Nanobody mutants against Arabidopsis auxin-binding protein 1

The target is auxin-binding protein 1 from Arabidopsis thaliana, and the site is a patch of its strands and loops.

Target sequence: APCPINGLPIVRNISDLPQDNYGRPGLSHMTVAGSVLHGMKEVEIWLQTFAPGSETPIHRHSCEEVFVVLKGSGTLYLAETHGNFPGKPIEFPIFANSTIHIPINDAHQVKNTGHEDLQVLVIISRPPIKIFIYEDWFMPHTAARLKFPYYWDEQCIQESQKDEL

Starting nanobody: EVQLVESGGGVVQPGRSLRLSCAASGFTISRHNMHWVRQAPGKGLEWIGNILSTGIIHYNPSLKSLVTISRDDSTNTLYLQMNSLRAEDTAIYYCAKEIFGFPFFKFDEDDYYWGKGTLVTVSS

Structure prediction before any mutation:
Amino acid sequence: APCPINGLPIVRNISDLPQDNYGRPGLSHMTVAGSVLHGMKEVEIWLQTFAPGSETPIHRHSCEEVFVVLKGSGTLYLAETHGNFPGKPIEFPIFANSTIHIPINDAHQVKNTGHEDLQVLVIISRPPIKIFIYEDWFMPHTAARLKFPYYWDEQCIQESQKDEL
Amino acid sequence: EVQLVESGGGVVQPGRSLRLSCAASGFTISRHNMHWVRQAPGKGLEWIGNILSTGIIHYNPSLKSLVTISRDDSTNTLYLQMNSLRAEDTAIYYCAKEIFGFPFFKFDEDDYYWGKGTLVTVSS
Repeated sequence: APCPINGLPIVRNISDLPQDNYGRPGLSHMTVAGSVLHGMKEVEIWLQTFAPGSETPIHRHSCEEVFVVLKGSGTLYLAETHGNFPGKPIEFPIFANSTIHIPINDAHQVKNTGHEDLQVLVIISRPPIKIFIYEDWFMPHTAARLKFPYYWDEQCIQESQKDEL
Repeated sequence: EVQLVESGGGVVQPGRSLRLSCAASGFTISRHNMHWVRQAPGKGLEWIGNILSTGIIHYNPSLKSLVTISRDDSTNTLYLQMNSLRAEDTAIYYCAKEIFGFPFFKFDEDDYYWGKGTLVTVSS
């Protein structure tokens, strides 16, 4: 599939965007506005759909995140940054029209605890993303696995550089 | 520590069925997302399917009619039932545990605990 590097066209139809779930069922992801695909410098926007039972990792990142639930329902798990590890999260039910902001470096996880697809529009600041992922809520911050630079749409970097795999 | 031991492989004739087992220790299998993956000789990894901590199961669409994933929580064991086996199903079959839950990112072997694998050879 073509990678429209250089940010064109400016007006795009979401239904024409490629889905990129890395071959993993249970998640649909479309990069609505991305650093690699579209040249975005300050923010990225993603449209993500989680099948029932699907979840994100427990993770934190050095950028702000806002997301809006477009349909379905689920649970947000959030731990405020303190101490040596995230700690027991607070649970928030989320459902259509919920709006959420995730403060910088607060560990969080989203899970579709409902019976229908959970669809969210995600806005995330300051790409490339510096993301830390945790095996559980009590893993020390120093043990969390770092992924940086993180781009969901990195496939187009590989195609433009001629290197694969 | 986390340990996964696959068993049930061997030589089978085409058209037969085979059930593979994955005995898990060091964690409670029903609280984690578990996967079956295979690797045919000279090929890359091929994802077969998963069972999520919620009990929801997903399959590779190309294999969906041929395989069934289940687990037995009382014995902490994951199963793969394979039917109507063909020569192209010859592979090493692995079970895998997600370390970090469902990933945001492309496949990385280091994000899973892997078993040693069990060889299935489909030969007439």

Numbering runs sequentially along each chain, not by an antibody scheme. Every structure here is predicted, and every verdict on binding is computed from those structures, not measured.

At the start, the binder's CDR3 lays Phe100, Phe102, Phe104 and Phe105 across target Arg24 to Leu27, Glu55 to His59, Ile133 to Glu135 and Arg145 to Trp152. CDR2 rests on target Pro52 and Gly53. Each mutant is compared with the reference, meaning the best design so far.

Y112F, in CDR3, is predicted to be damaging. Binder Tyr112 lies against target Arg24 and hydrogen bonds to it, and phenylalanine lacks the hydroxyl. That bond may matter in this reference, though the mutant has no reliable pose to check.

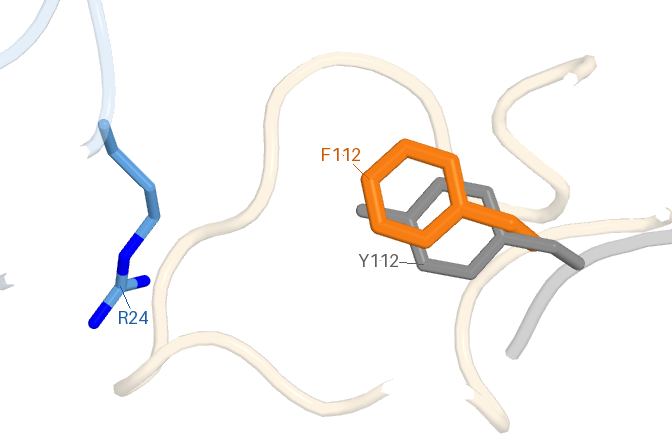
Y112F beside target Arg24, with the old side chain gray, the new one orange and target residues blue. Throughout, dashed lines are the polar contacts of just the one model drawn; the text goes by what most predictions agree on, which may be fewer bonds.

With G101Y, also in CDR3, the nanobody is less likely to bind, by the model. Binder Gly101 only grazes target Glu55, and the mutant cannot be placed with confidence. The loop may need glycine's small size or flexibility.

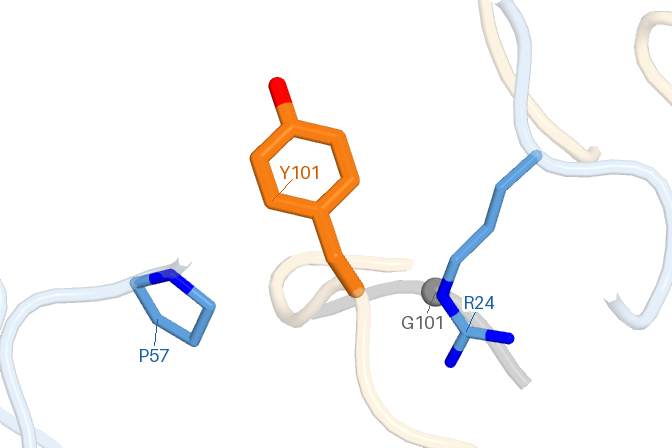
G101Y with target Arg24 and Pro57, the old binder laid onto the new pose.

S53Q, in CDR2, is predicted to be tolerated, without gain. Neither side chain holds a steady contact. The pose shifts, with binder Phe102 trading target Leu27 for Thr56 and Pro57, so gains and losses may cancel. Serine stays.

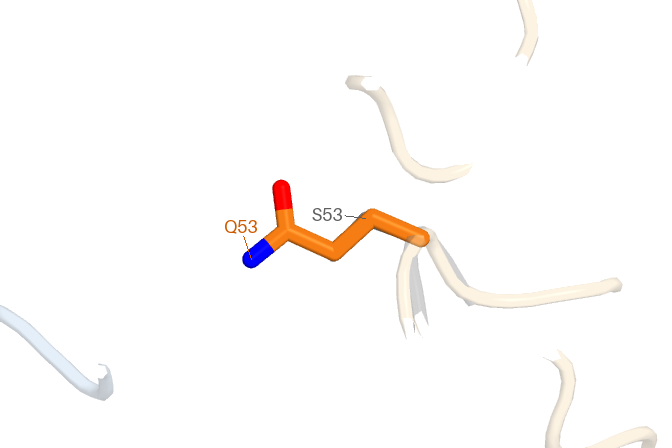
S53Q, the old binder laid onto the new pose, with no target residue near enough to draw.

F105Q leaves expected affinity about unchanged and is not kept. In CDR3, Phe105 sits against target Ile133, Lys147 and Tyr150, while the glutamine mutant yields no dependable pose. The contacts do not explain why losing the ring costs so little.

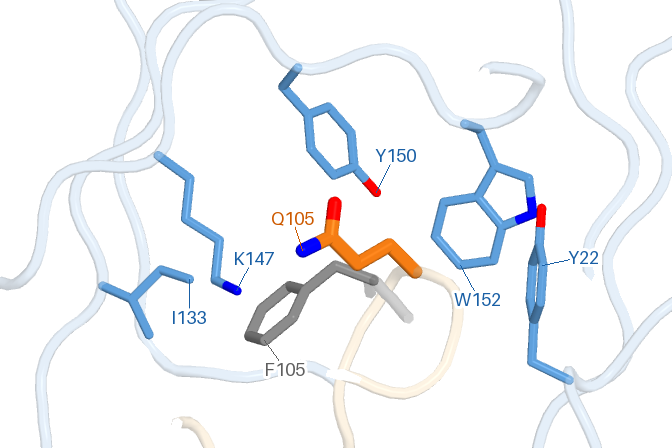
F105Q among target Tyr22, Ile133, Lys147, Tyr150 and Trp152.

The model finds Y113R, at the end of CDR3, neutral. Binder Tyr113 brushes target Glu135, but arginine makes no lasting contact despite its complementary charge. The binder shifts, leaving target Pro25 and bringing its framework against target Asp163 and Leu165. The starting design remains the reference.

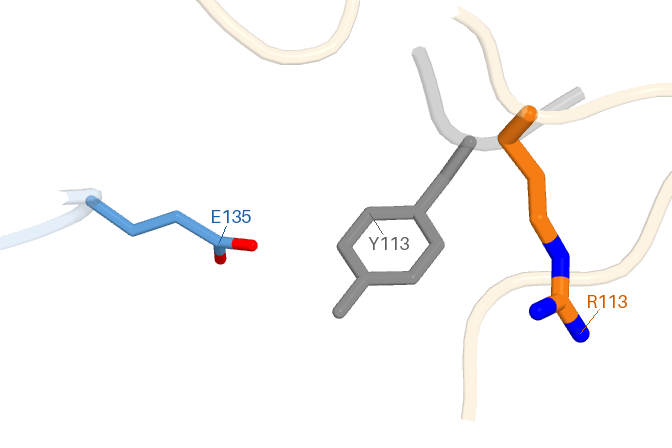
Y113R with target Glu135.

H32K+L52Y+I99R is expected to enhance affinity and becomes the reference. In CDR1, neither His32 nor Lys32 has a steady partner. In CDR2, Tyr52 packs against target Pro52, Gly53 and Ser54, which leucine hardly reaches. In CDR3, Arg99 keeps isoleucine's contact with target Glu135 and adds a salt bridge. Binder Tyr113 now hydrogen bonds to that glutamate too, and binder Phe102 pairs backbones with target Glu55. Charge pairing and fuller packing are both plausible causes, but this mutant cannot separate them.

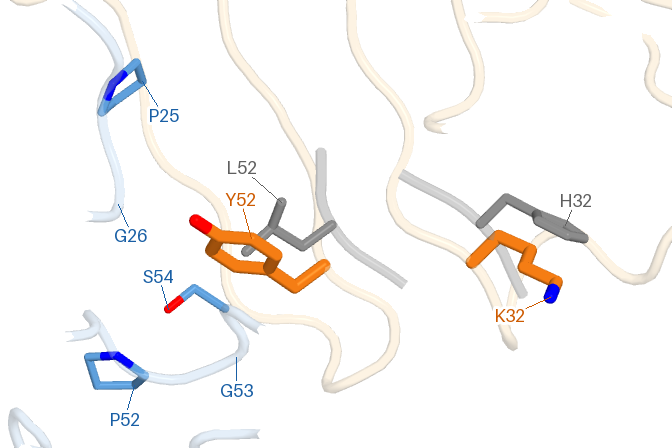
L52Y and H32K with target Pro25, Gly26, Pro52, Gly53 and Ser54.

K106W, in CDR3, is expected to reduce affinity and is dropped. Binder Lys106 lies on target Tyr22, whereas tryptophan goes to target Lys147 and Tyr150. The pose moves, and binder Phe102 loses target Pro25, Gly26 and Leu27, suggesting that the bulky ring finds its contacts at the loop's expense.

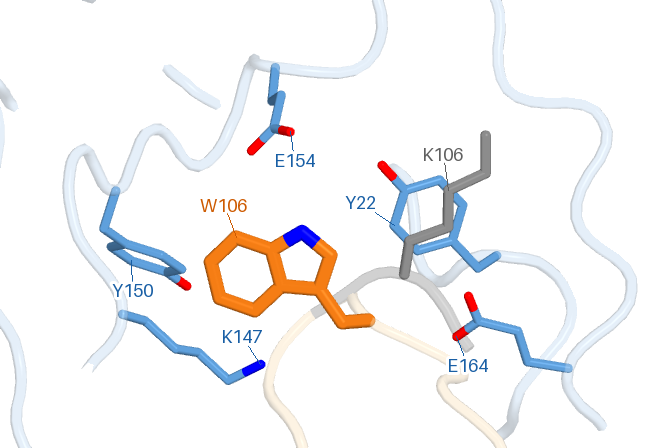
K106W with target Tyr22, Lys147, Tyr150, Glu154 and Glu164.

H58Y, in CDR2, is predicted to be slightly advantageous and is carried forward. Binder His58 only skims target Ala51 and Pro52, while Tyr58 hydrogen bonds to that proline's backbone. Tyrosine's longer reach probably brings its hydroxyl within range. Binder Phe104 also gains packing against target Tyr150.

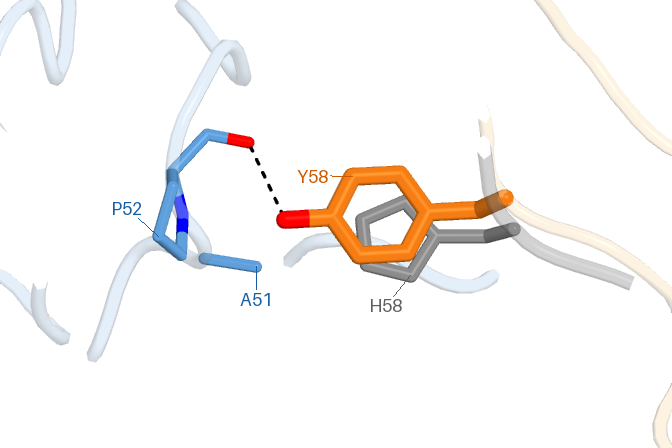
H58Y beside target Ala51 and Pro52.

The CDR3 mutant P103G is about as likely to bind as the reference, by the model. Binder Pro103 leans on target Arg24, whereas glycine forms a backbone hydrogen bond with target Glu55. The exchange appears even, and proline stays.

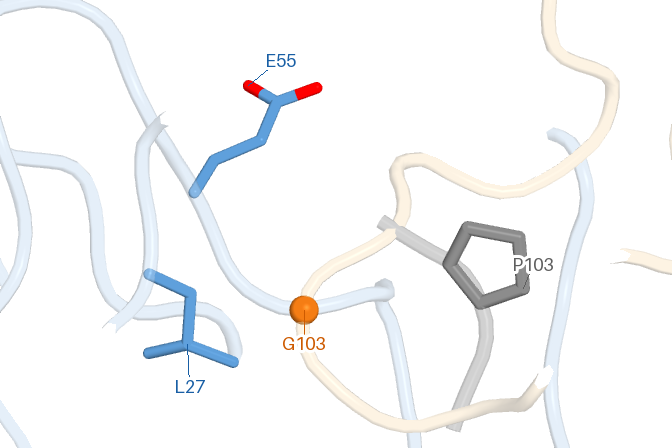
P103G with target Leu27 and Glu55, the old binder laid onto the new pose.

Y52L+F102H+K106T is probably damaging, as predicted, and is set aside. In CDR2, Leu52 keeps target Gly53 but loses Ser54. In CDR3, His102 retains phenylalanine's partners and adds target Pro25 and Gly26, hydrogen bonding to the proline's backbone, while Thr106 still meets target Tyr22. Binder Ser53 loses its hydrogen bond to target Lys111. The new contacts bring no evident benefit, and no single mutation can be blamed.

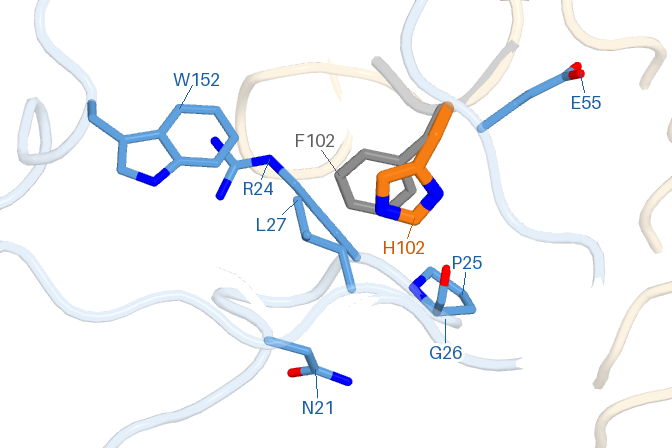
F102H among target Asn21, Arg24 to Leu27, Glu55 and Trp152.

For I56V, in CDR2, the prediction is no real change. Binder Ile56 touches target Pro52, and the smaller valine touches both Pro52 and Gly53. Neighbouring CDR2 residues gain hydrogen bonds while other contacts lapse. Either branched hydrophobic side chain seems to serve, and isoleucine is retained.

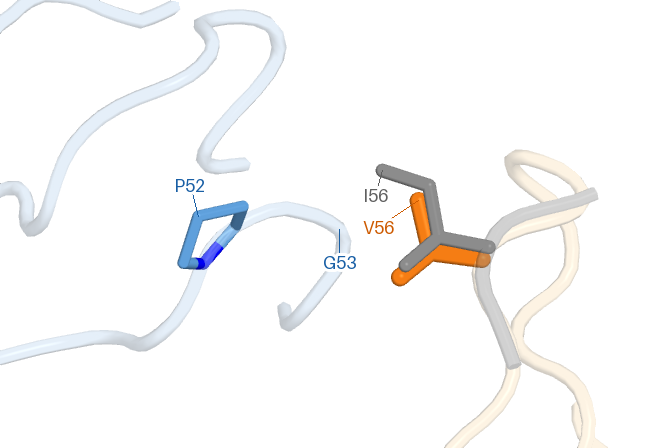
I56V beside target Pro52 and Gly53.

F104A probably makes binding less likely, by the model, and is not adopted. From CDR3, Phe104 nestles among target Thr56, Pro57, His59, Ile131, Tyr150 and Trp152. Alanine keeps only the contact with Trp152 and a backbone hydrogen bond to Tyr150. A methyl group presumably leaves this largely nonpolar pocket underfilled.

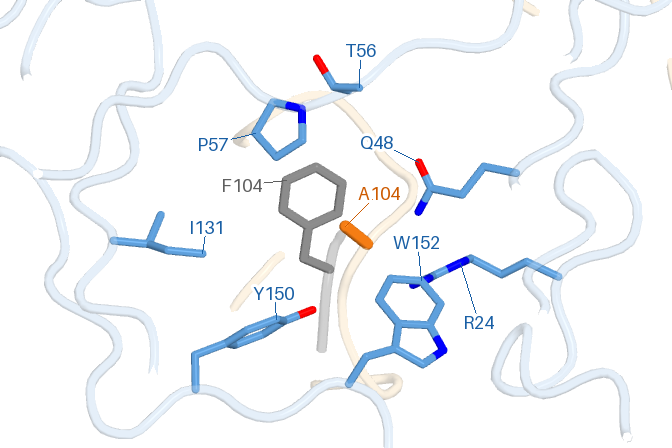
F104A with target Arg24, Gln48, Thr56, Pro57, Ile131, Tyr150 and Trp152.

Y52L alone is predicted to be tolerated, and the reference keeps tyrosine. Binder Tyr52 covers target Gly53 and Ser54, while leucine reaches only Gly53. This reversion suggests that the CDR2 ring is not the main source of the gain from H32K+L52Y+I99R, and that its loss alone does not account for the result of Y52L+F102H+K106T.

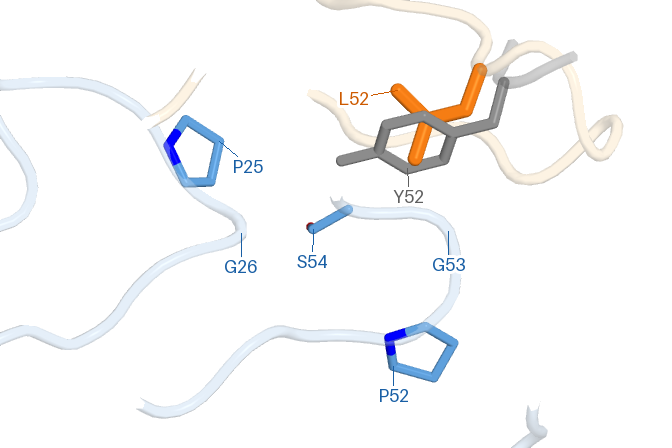
Y52L with target Pro25, Gly26, Pro52, Gly53 and Ser54.

Y112F, made again on the current reference, is expected to enhance affinity slightly and is kept. Binder Tyr112 now scarcely reaches target Arg24, and phenylalanine has no steady contact. The hydrogen bond of the starting design is already gone, which may be why the hydroxyl is now dispensable. The contacts leave the small gain itself unexplained.

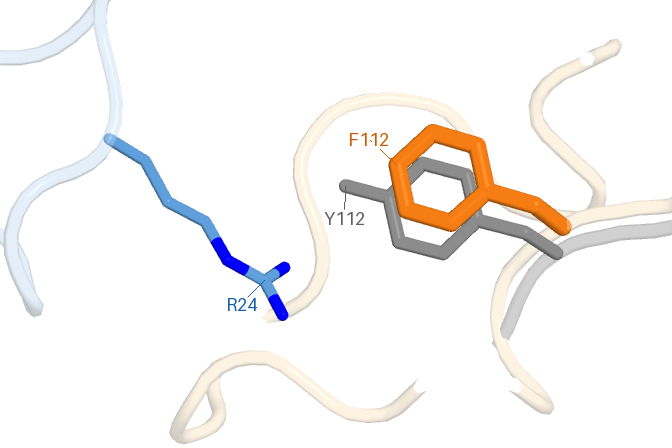
Y112F with target Arg24.

A slight reduction in affinity is predicted for N33S, in CDR1, so asparagine stays. Binder Asn33 hydrogen bonds to target Glu55, which serine only grazes, probably because it is shorter. Binder Ser53 picks up a bond to that glutamate, apparently without fully compensating.

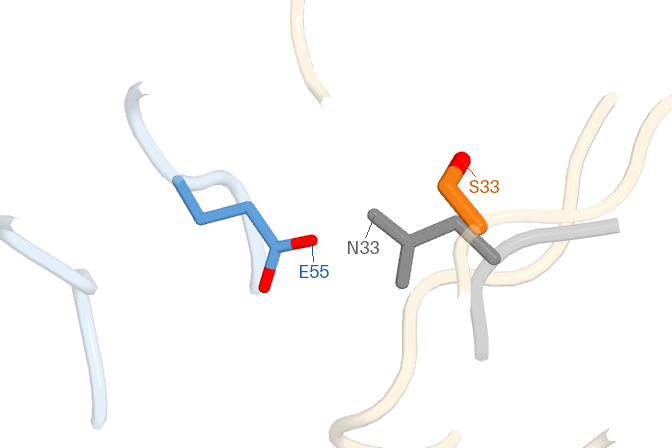
N33S beside target Glu55.

R99H, in CDR3, is predicted to be severely damaging. Binder Arg99 packs against target Glu135 and forms a salt bridge with it, despite the like charge of nearby target Arg145. Histidine, shorter and mostly uncharged, hardly reaches either. The pose shifts, and binder Asn33 and Ser53 lose their hydrogen bonds to target Glu55 and Lys111, respectively. The salt bridge may therefore help position the wider interface, and arginine stays.

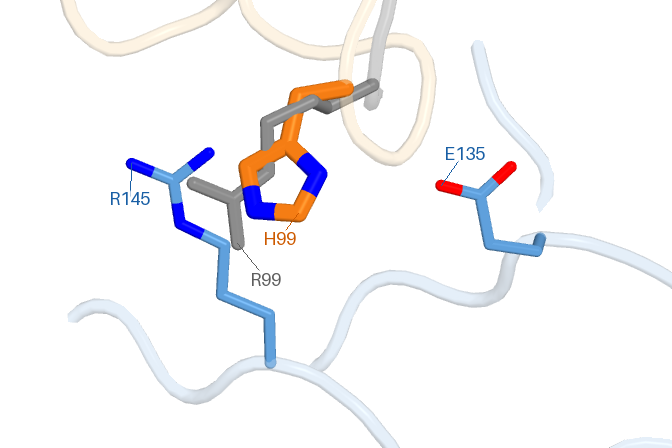
R99H with target Glu135 and Arg145, the old binder laid onto the new pose.

The best design overall is H32K+L52Y+H58Y+I99R+Y112F. By the model it is far more likely to bind than the starting nanobody, with moderate confidence in the predicted interface.

Final sequence: EVQLVESGGGVVQPGRSLRLSCAASGFTISRKNMHWVRQAPGKGLEWIGNIYSTGIIYYNPSLKSLVTISRDDSTNTLYLQMNSLRAEDTAIYYCAKERFGFPFFKFDEDDFYWGKGTLVTVSS

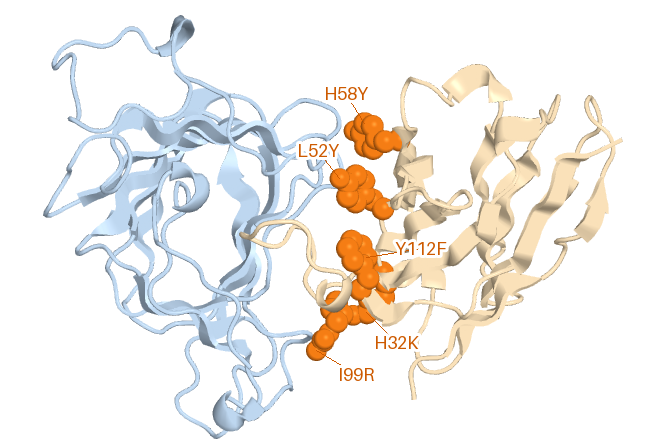
The final complex, with the target pale blue, the binder pale orange and side chains that differ from the start as orange spheres.

Against this target, the predictions favor an aromatic CDR3 supported by well-placed polar side chains. The strongest preference is for a long, positive side chain at binder position 99, facing target Glu135. Binder position 104 probably needs a large ring for the pocket around target Pro57, Ile131 and Trp152. Binder Phe100 covers target Ile133 to Glu135, and binder Asp111 pairs with target Arg145, though neither is tested by mutation. Binder Phe102, changed only in combination, lies on target Arg24 and Leu27. Smaller preferences are for binder Tyr58 bonding to the backbone of target Pro52, and binder Asn33 bonding to target Glu55.

Binder positions 52, 53, 56, 103, 105 and 113 accept the substitutions tried, while position 112 seems to favor tyrosine only when it bonds to target Arg24. The predictions argue against histidine at binder position 99, bulky aromatics at 101 or 106, and probably a small side chain at 104.